Student: The target is a copper chaperone from Actinomycetes, or possibly one domain of it: MTANAQTSQPGAVTTVYDVKGMTCGHCESAVNSEISEIAGVSSVQAVAATGKVTVVSAAPLDEEAVRAAIDEAGYELAGTTA

The starting nanobody, numbered sequentially rather than by an antibody scheme, is: QVQLVETGGGLVQAGGSLRLSCVASGGDGIITYHGWFRQAPGKERDFVAGINWIRGRIYYQDSVKGRFTISRDNAKNTVYLQMNSLKPEDTAVYYCKARVADIEDPDYFERVWGRGTLVTVSS

In silico complex, binder last:
């Protein structure tokens, strides 16, 4: 089987962010959309029930870019736990 | 619908400066956020700077911090990006973005992008 370089890249990073203020279903979609605009992001899953946002990216993201994206979505980055 | 138009791009020598403008017009939504993004040839569009209109917070990507300044002029409905100490790696098409909240339902929003303005920094 030939390797699929896009799905097996070494060094992919998973980071979990704590986000305050996500209290509705629309929150997840807004956060996912804004974080996906950051270069290098391959997946985003925001979970309002836990306040956790899981991001897979090619390299560690610029925290200011993440904070700006979450603020633009209407919420606040509280920290990082991954 | 809100429309965004960028101006101020051009060719500049490394170490030089440019000021980009983003004028918002039309529409009946509330602009809550403006951002600047850039796309270099062969790369993804990347965050540069942002300003939250409601909270007044300003954000910069680390690579531009100290060189670029985002500001606004509410009377002209305009957001600026002052770019100083430009480097060849700053060469890109720069896009203005706005988050526009619906007046009737603030949880509903749309993202609006400008058409972009090319900045070329030669060495």
């Amino acid at each position: 089987m030939t390797a699929n370089a896009q799905t097996s890249q070494p060094g992919a990073v998973t980071t979990v962010y704590d986000v305050k203020g996500m209290t509705c279903g629309h929150c997840e979609s807004a956060v996912n959309s804004e974080i996906s605009e950051i270069a290098g992001v391959s997946s985003v899953q925001a979970v309002a029930a836990t306040g956790k946002v899981t991001v897979v990216s090619a390299a560690p993201l610029d925290e200011e870019a993440v904070r700006a994206a979450i603020d633009e979505a209407g919420y606040e980055l509280a920290g990082t736990t991954a | 619908q809100v429309q965004l138009v960028e101006t101020g791009g051009g060719l500049v020598q490394a170490g030089g400066s440019l000021r980009l403008s983003c004028v918002a017009s039309g529409g009946d939504g509330i602009i809550t956020y403006h951002g600047w993004f850039r796309q270099a040839p062969g790369k993804e569009r990347d965050f540069v700077a942002g300003i939250n209109w409601i909270r007044g917070r300003i954000y910069y990507q680390d690579s531009v911090k100290g060189r670029f300044t985002i500001s606004r002029d509410n009377a002209k409905n305009t957001v600026y990006l002052q770019m100083n100490s430009l480097k060849p790696e700053d060469t890109a098409v720069y896009y203005c973005k706005a988050r526009v909240a619906d007046i009737e339902d603030p949880d509903y929003f749309e993202r609006v992008w400008g058409r972009g303005t090319l900045v070329t920094v030669s060495s």

Tutor: Every structure and outcome here is a computed prediction, not a measurement.

Student: Is there any binding benefit from N52L with R99L in the binder?

Tutor: None, the pair is a predicted liability. Leucines replace a polar CDR2 residue and a charged CDR3 residue. Neither this variant nor the start docks convincingly, so contacts cannot explain the difference. The start remains the working design.

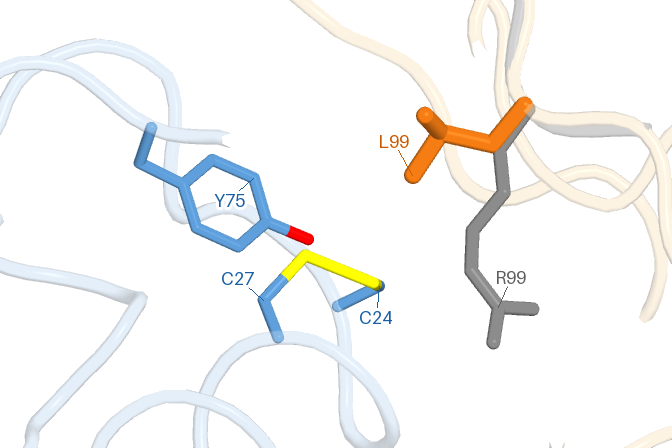
R99L near target C24, C27 and Y75, with the old binder laid onto the new pose (old side chain gray, new orange, target residues blue). Each close-up shows one of several predicted models, with close polar atoms joined by dashes; only those that persist from model to model count as bonds in the text.

Student: Could R55S boost binding to the target?

Tutor: Yes, it is predicted to, and this becomes the working design. The binder now adopts a credible pose, although the CDR2 serine makes no lasting contact. Shedding arginine's bulk or charge may help the loop settle.

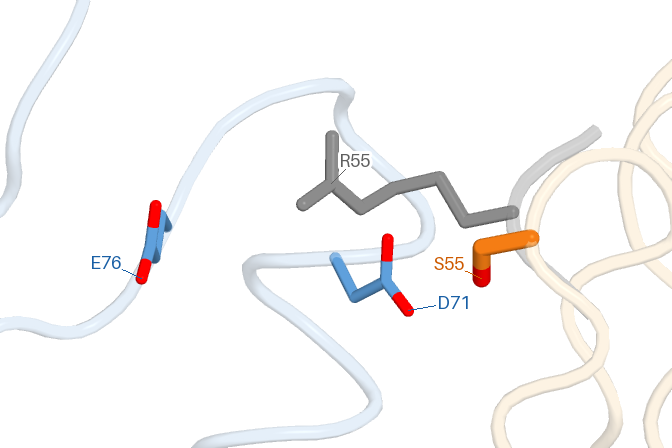
R55S beside target D71 and E76.

Student: True or false: W53L, I54L, P106L and F109Y together would cost some binding.

Tutor: False, predicted binding improves, and all four are kept. In CDR3, F109 has no stable partner, whereas Y109 rests against target A30, E34 and A73 and hydrogen-bonds to E34. The other three positions stay unengaged, and binder R99 loses its packing on target A73. The added hydroxyl is a plausible cause, but it isn't tested alone.

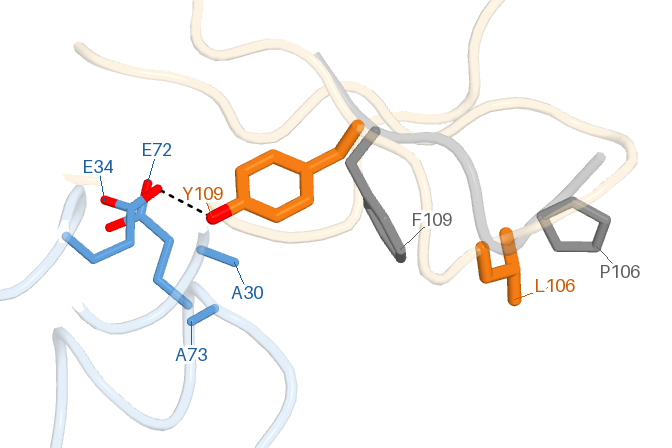
F109Y and P106L with target A30, E34, E72 and A73.

Student: Weaker or stronger: the binder with Y33K, R57P, K97R and Y109W?

Tutor: Much weaker in the prediction, with no reliable pose. In the working design, Y33 in CDR1 leans on target E72, and K97 in CDR3 forms salt bridges with target E34, E37 and E72. Both change along with the well-seated Y109 and the peripheral R57, so no single replacement can be blamed.

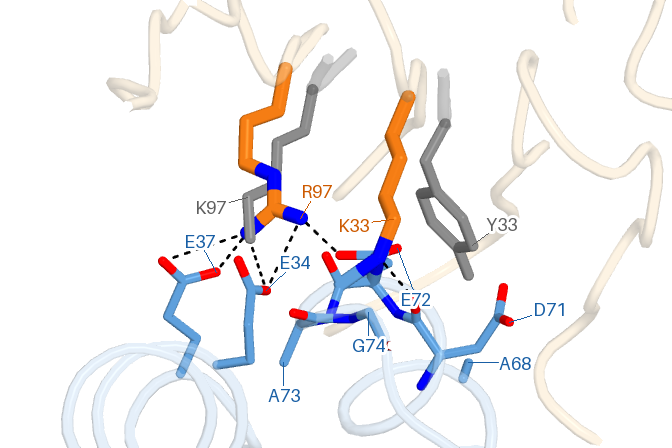
K97R and Y33K among target E34, E37, A68 and D71 to G74.

Student: Is Y59W with R99F likely to harm binding?

Tutor: Yes, severe harm is predicted, and the docking becomes uncertain. Y59 in CDR2 lies against target R67, A68 and D71 and hydrogen-bonds to D71, while binder R99 bonds to the backbone of target E72. Tryptophan may fit poorly, and phenylalanine's side chain cannot donate a hydrogen bond.

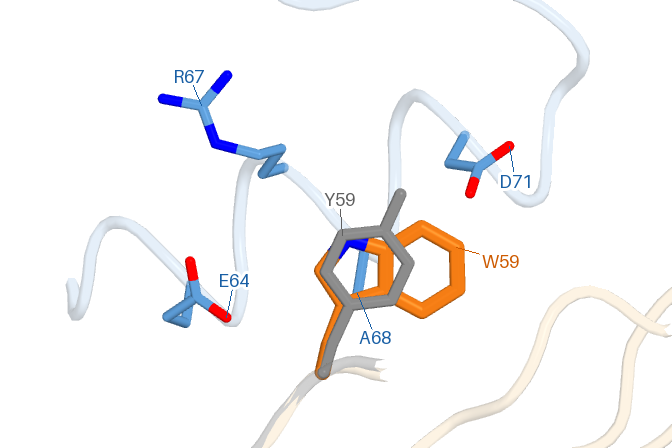
Y59W laid onto the earlier pose, near target E64, R67, A68 and D71.

Student: Any benefit from Y33H with I58Y?

Tutor: None, they are a large predicted liability. H33 keeps touching target E72 and adds a bond to the backbone of D71, while position 58 only grazes target E64 either way. Despite some new contacts elsewhere, binder K97 loses its bridge to target E37 and its packing on E72, and binder D46 leaves target A39. Those losses may outweigh the gains.

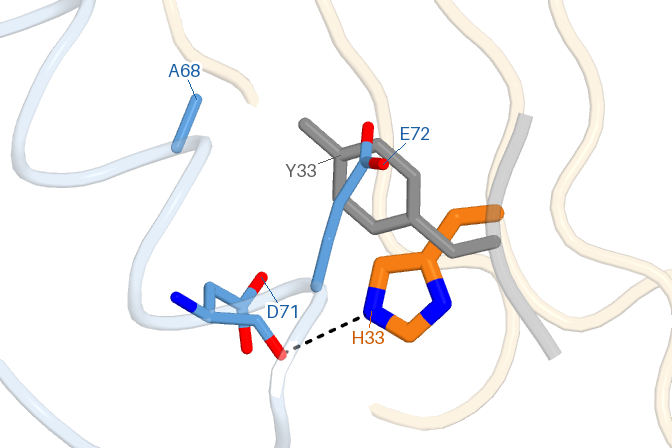
Y33H beside target A68, D71 and E72.

Student: Could Y59Q alone boost binding?

Tutor: No, predicted binding falls sharply, and no dependable pose remains. Glutamine can form hydrogen bonds, but it lacks the broad ring that covers target R67, A68 and D71. Polarity alone seems insufficient here.

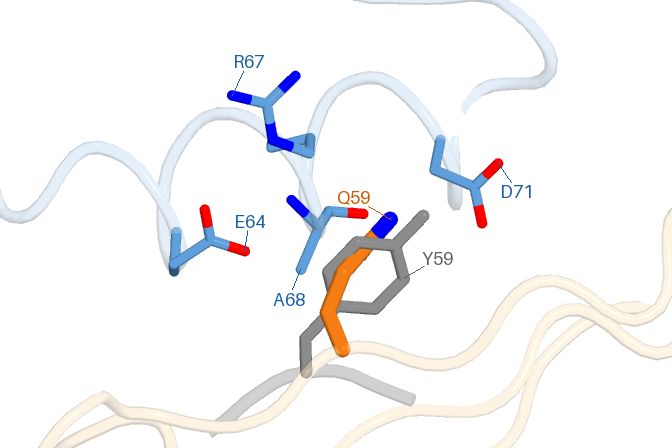
Y59Q with target E64, R67, A68 and D71.

Student: True or false: D28T, Y33N, S55R and Y108D would cost some binding.

Tutor: True, the model shows a loss. N33 still meets target E72 and gains a hydrogen bond to D71, and the restored R55 pairs with target E76. Binder positions 28 and 108 have no persistent contact before or after. The contacts don't explain this decline.

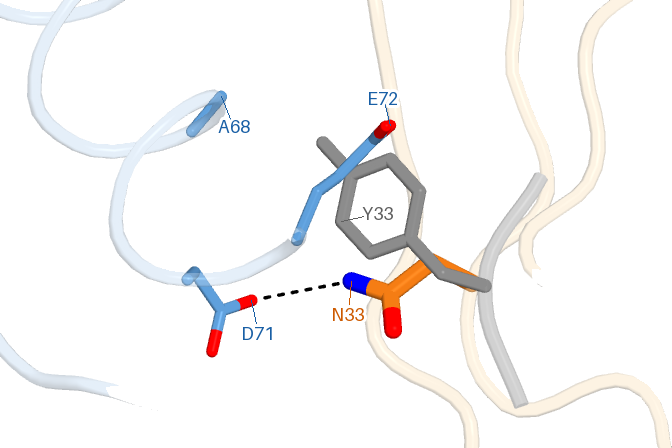
Y33N near target A68, D71 and E72.

Student: Weaker or stronger with N52Q and R57G?

Tutor: Weaker, by prediction. Q52 preserves the hydrogen bond and packing that N52 makes with target D71, while G57 gives up arginine's light touch on target R67 and D71. A longer amide or a floppier CDR2 might be responsible.

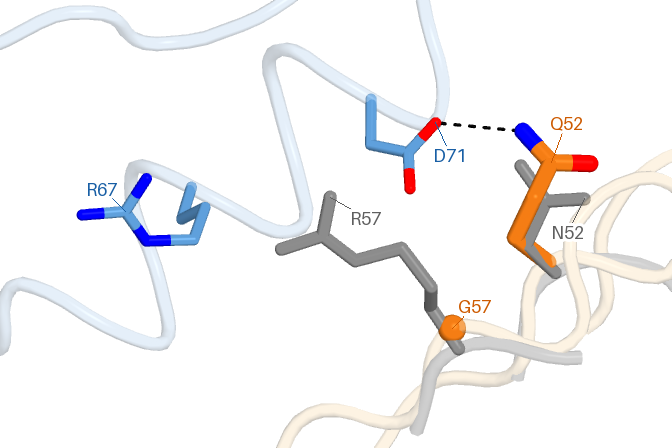
N52Q and R57G beside target R67 and D71.

Student: Is Y59F likely to be harmful?

Tutor: Yes, it is predicted to be very harmful. The ring still covers target R67, A68 and D71, but the hydrogen bond to D71 goes with the hydroxyl. Binder Y109 also slips off target A73, and new contacts from binder R57 and R111 don't compensate. Together with Y59Q, this suggests that the site needs both ring and hydroxyl.

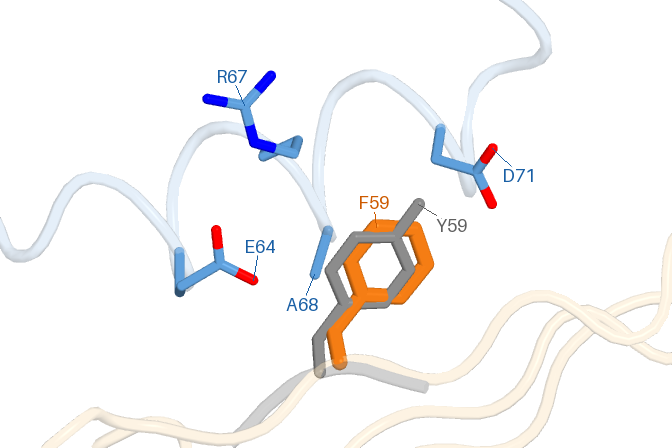
Y59F against target E64, R67, A68 and D71.

Student: Any benefit from Y33R, R57K, K97R and Y109F?

Tutor: None, the computed penalty is large. R33 and K57 gain salt bridges to target D71 and E76, respectively. However, R97 reaches only target E34 and E72, missing E37, and F109 loses tyrosine's hold on target A30, E34 and A73. New charge pairs apparently cannot make up for disturbing those anchors.

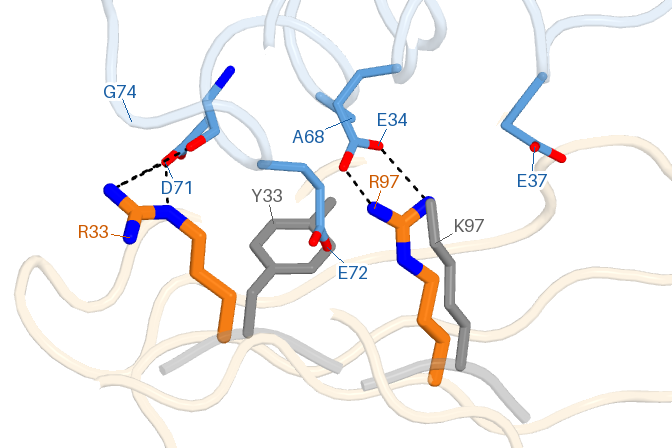
K97R and Y33R with target E34, E37, A68, D71, E72 and G74.

Student: Could Y33F with D107S boost binding?

Tutor: Yes, a gain is expected, and both enter the working design. Where Y33 meets only target E72, F33 nestles against A68, D71 and E72. In CDR3, S107 hydrogen-bonds to target H26, which aspartate merely brushes. Closer seating of a less polar ring, the new bond, or both could account for it.

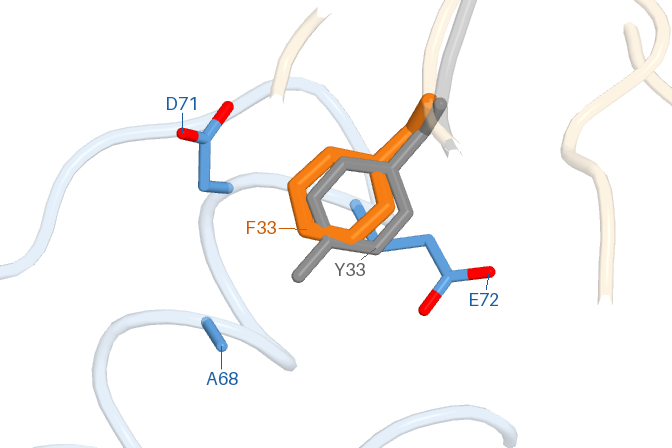
Y33F against target A68, D71 and E72.

Student: True or false: F33K with R111H would cost binding.

Tutor: True, a great deal in the prediction, and the pose is no longer trustworthy. Lysine removes the ring lying on target A68, D71 and E72. In CDR3, R111 forms salt bridges with target E34 and E37, which a shorter, mostly neutral histidine is unlikely to maintain.

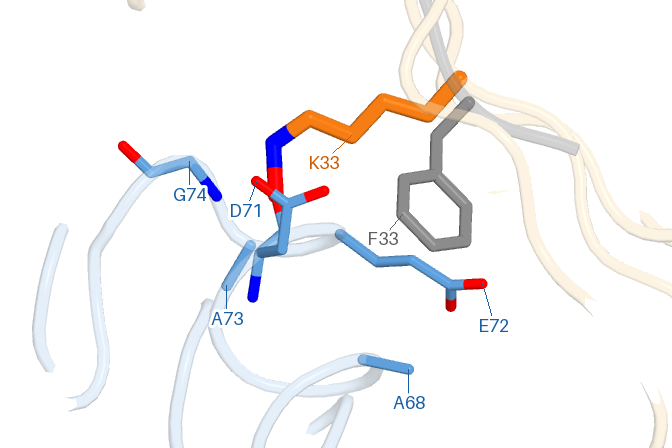
F33K near target A68 and D71 to G74.

Student: Weaker or stronger with R99N?

Tutor: Far weaker, as modelled, with no settled placement. R99 lies along target E72 and hydrogen-bonds to its backbone. Asparagine probably cannot reach that far, and it removes a positive charge beside an acidic surface.

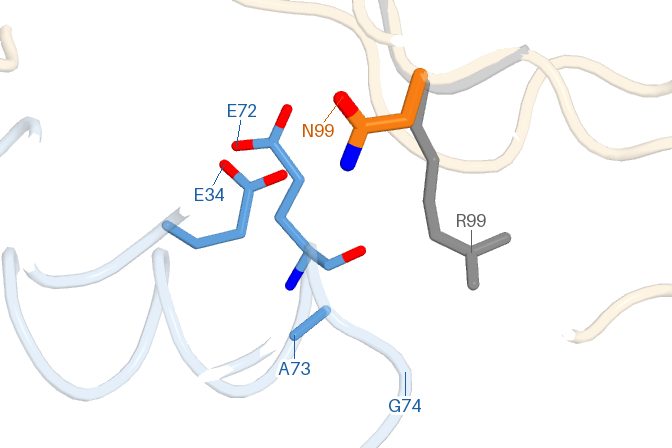
R99N laid onto the earlier pose, near target E34, E72, A73 and G74.

Student: Are F33L and N52G likely to harm binding?

Tutor: Yes, the predicted harm is large, and the variant fails to dock clearly. Leucine lacks the flat face that F33 presents to target A68, D71 and E72, and glycine removes the amide that bonds to D71. Either could be decisive.

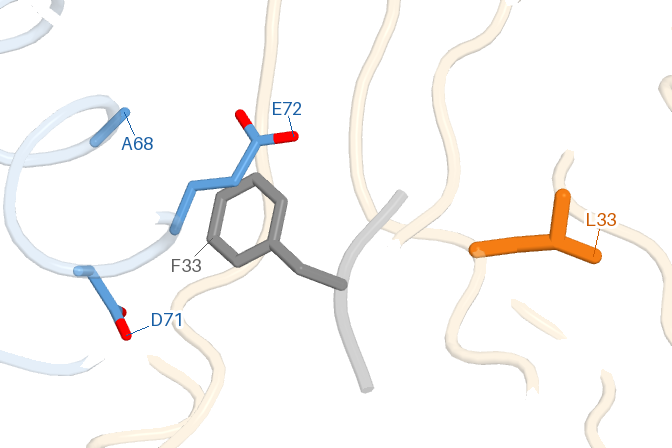
F33L laid onto the earlier pose, beside target A68, D71 and E72.

Student: Any benefit from Y59W, K97L, Y109N and R111K?

Tutor: None, they are a major predicted liability and leave the pose unresolved. The tyrosines bonding to target D71 and E34 both go, and leucine cannot replace K97's three salt bridges. R111K preserves the charge facing target E34 and E37, but its own effect is hidden in this group.

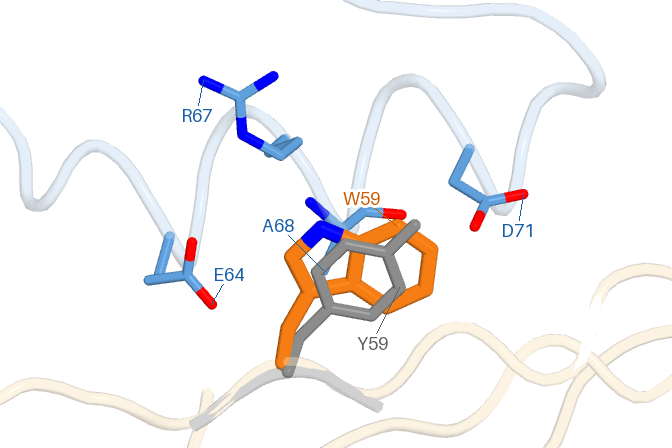
Y59W laid onto the earlier pose, with target E64, R67, A68 and D71.

Student: Could F33N, L53P, L106P and S107D boost binding?

Tutor: No, expected binding drops steeply, with no convincing pose. The variant gives up F33's aromatic packing and the serine that bonds to target H26. Neither leucine has a regular target partner, though prolines could reshape their loops.

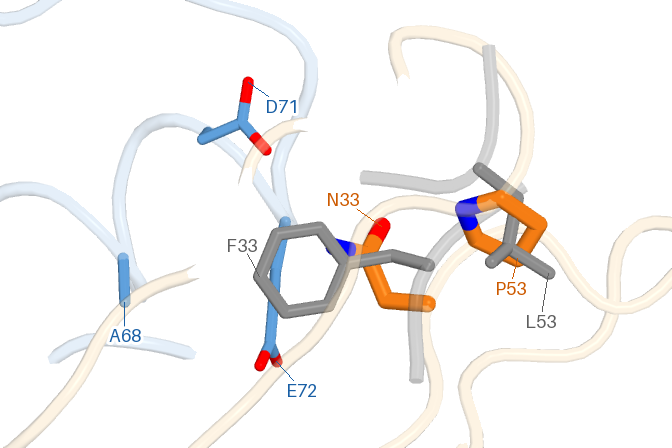
F33N and L53P with target A68, D71 and E72.

Student: True or false: I103Y with R111K would cost binding.

Tutor: False, the binder is predicted to gain, and both join the working design. K111 keeps arginine's salt bridges to target E34 and E37, adding packing on E37 and a hydrogen bond to target S33. Position 103 in CDR3 stays unengaged either way. That points to a better fit for lysine, although Y103 could help indirectly.

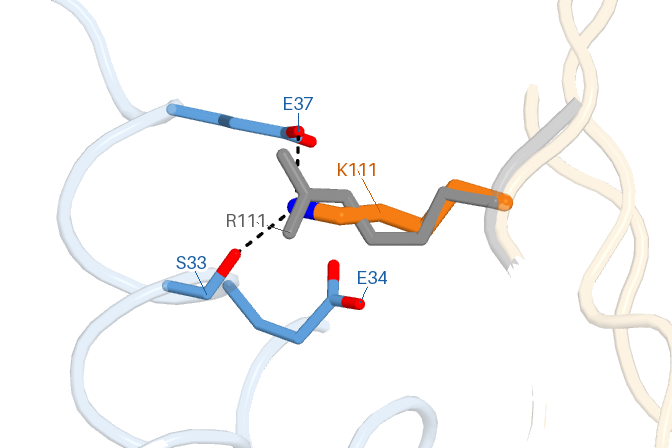
R111K beside target S33, E34 and E37.

Student: Weaker or stronger with F33M and Y109L?

Tutor: Much weaker, the model says. M33 touches the same target residues as F33, but L109 loses tyrosine's contacts with target A30, E34 and A73, and binder S107 loses a backbone hydrogen bond to target H26. A loosened CDR3 seems the likelier cause, though methionine may contribute.

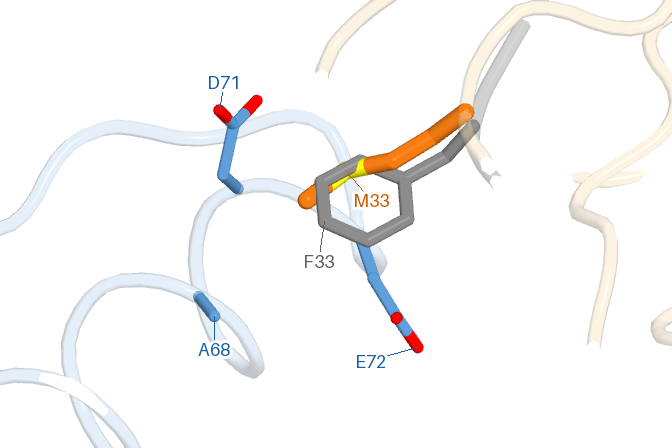
F33M against target A68, D71 and E72.

Student: Which design is best overall?

Tutor: The one carrying W53L, I54L, R55S, P106L, F109Y, Y33F, D107S, I103Y and R111K, which is predicted to bind far better than the start: QVQLVETGGGLVQAGGSLRLSCVASGGDGIITFHGWFRQAPGKERDFVAGINLLSGRIYYQDSVKGRFTISRDNAKNTVYLQMNSLKPEDTAVYYCKARVADYEDLSYYEKVWGRGTLVTVSS

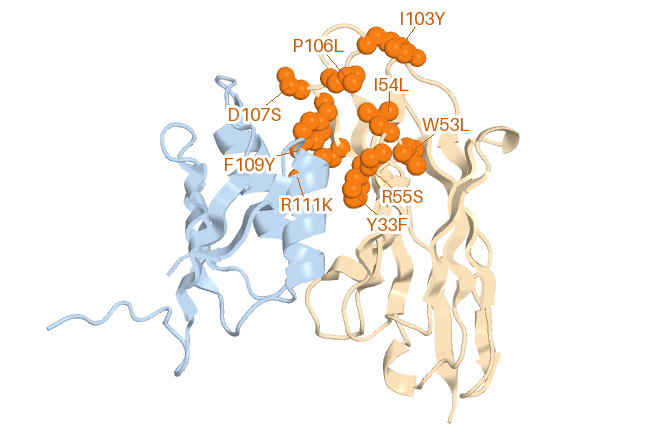
The final complex, with the target pale blue, the binder pale orange and side chains that differ from the start as orange spheres.

Student: What does this target want from a binder?

Tutor: The predictions favor well-placed positive charges against its acidic helices. Binder K97 bridges target E34, E37 and E72, binder K111 engages target S33, E34 and E37, and binder R99 reaches the backbone of target E72 and A73.

They also favor aromatic rings over the alanines among those acids. That means tyrosine at binder positions 59 and 109, bonding to target D71 and E34, but phenylalanine at 33. Small polar side chains at 52 and 107 add bonds to target D71 and H26, and framework F47 covers target A65 and A68.

The clearest things to avoid are removing the ring or hydroxyl of Y59 and trading R99 for a short neutral residue. Grouped replacements also argue against altering K97 or Y109, or putting a charged or small polar residue at 33. Extra salt bridges elsewhere are no predicted substitute for these contacts.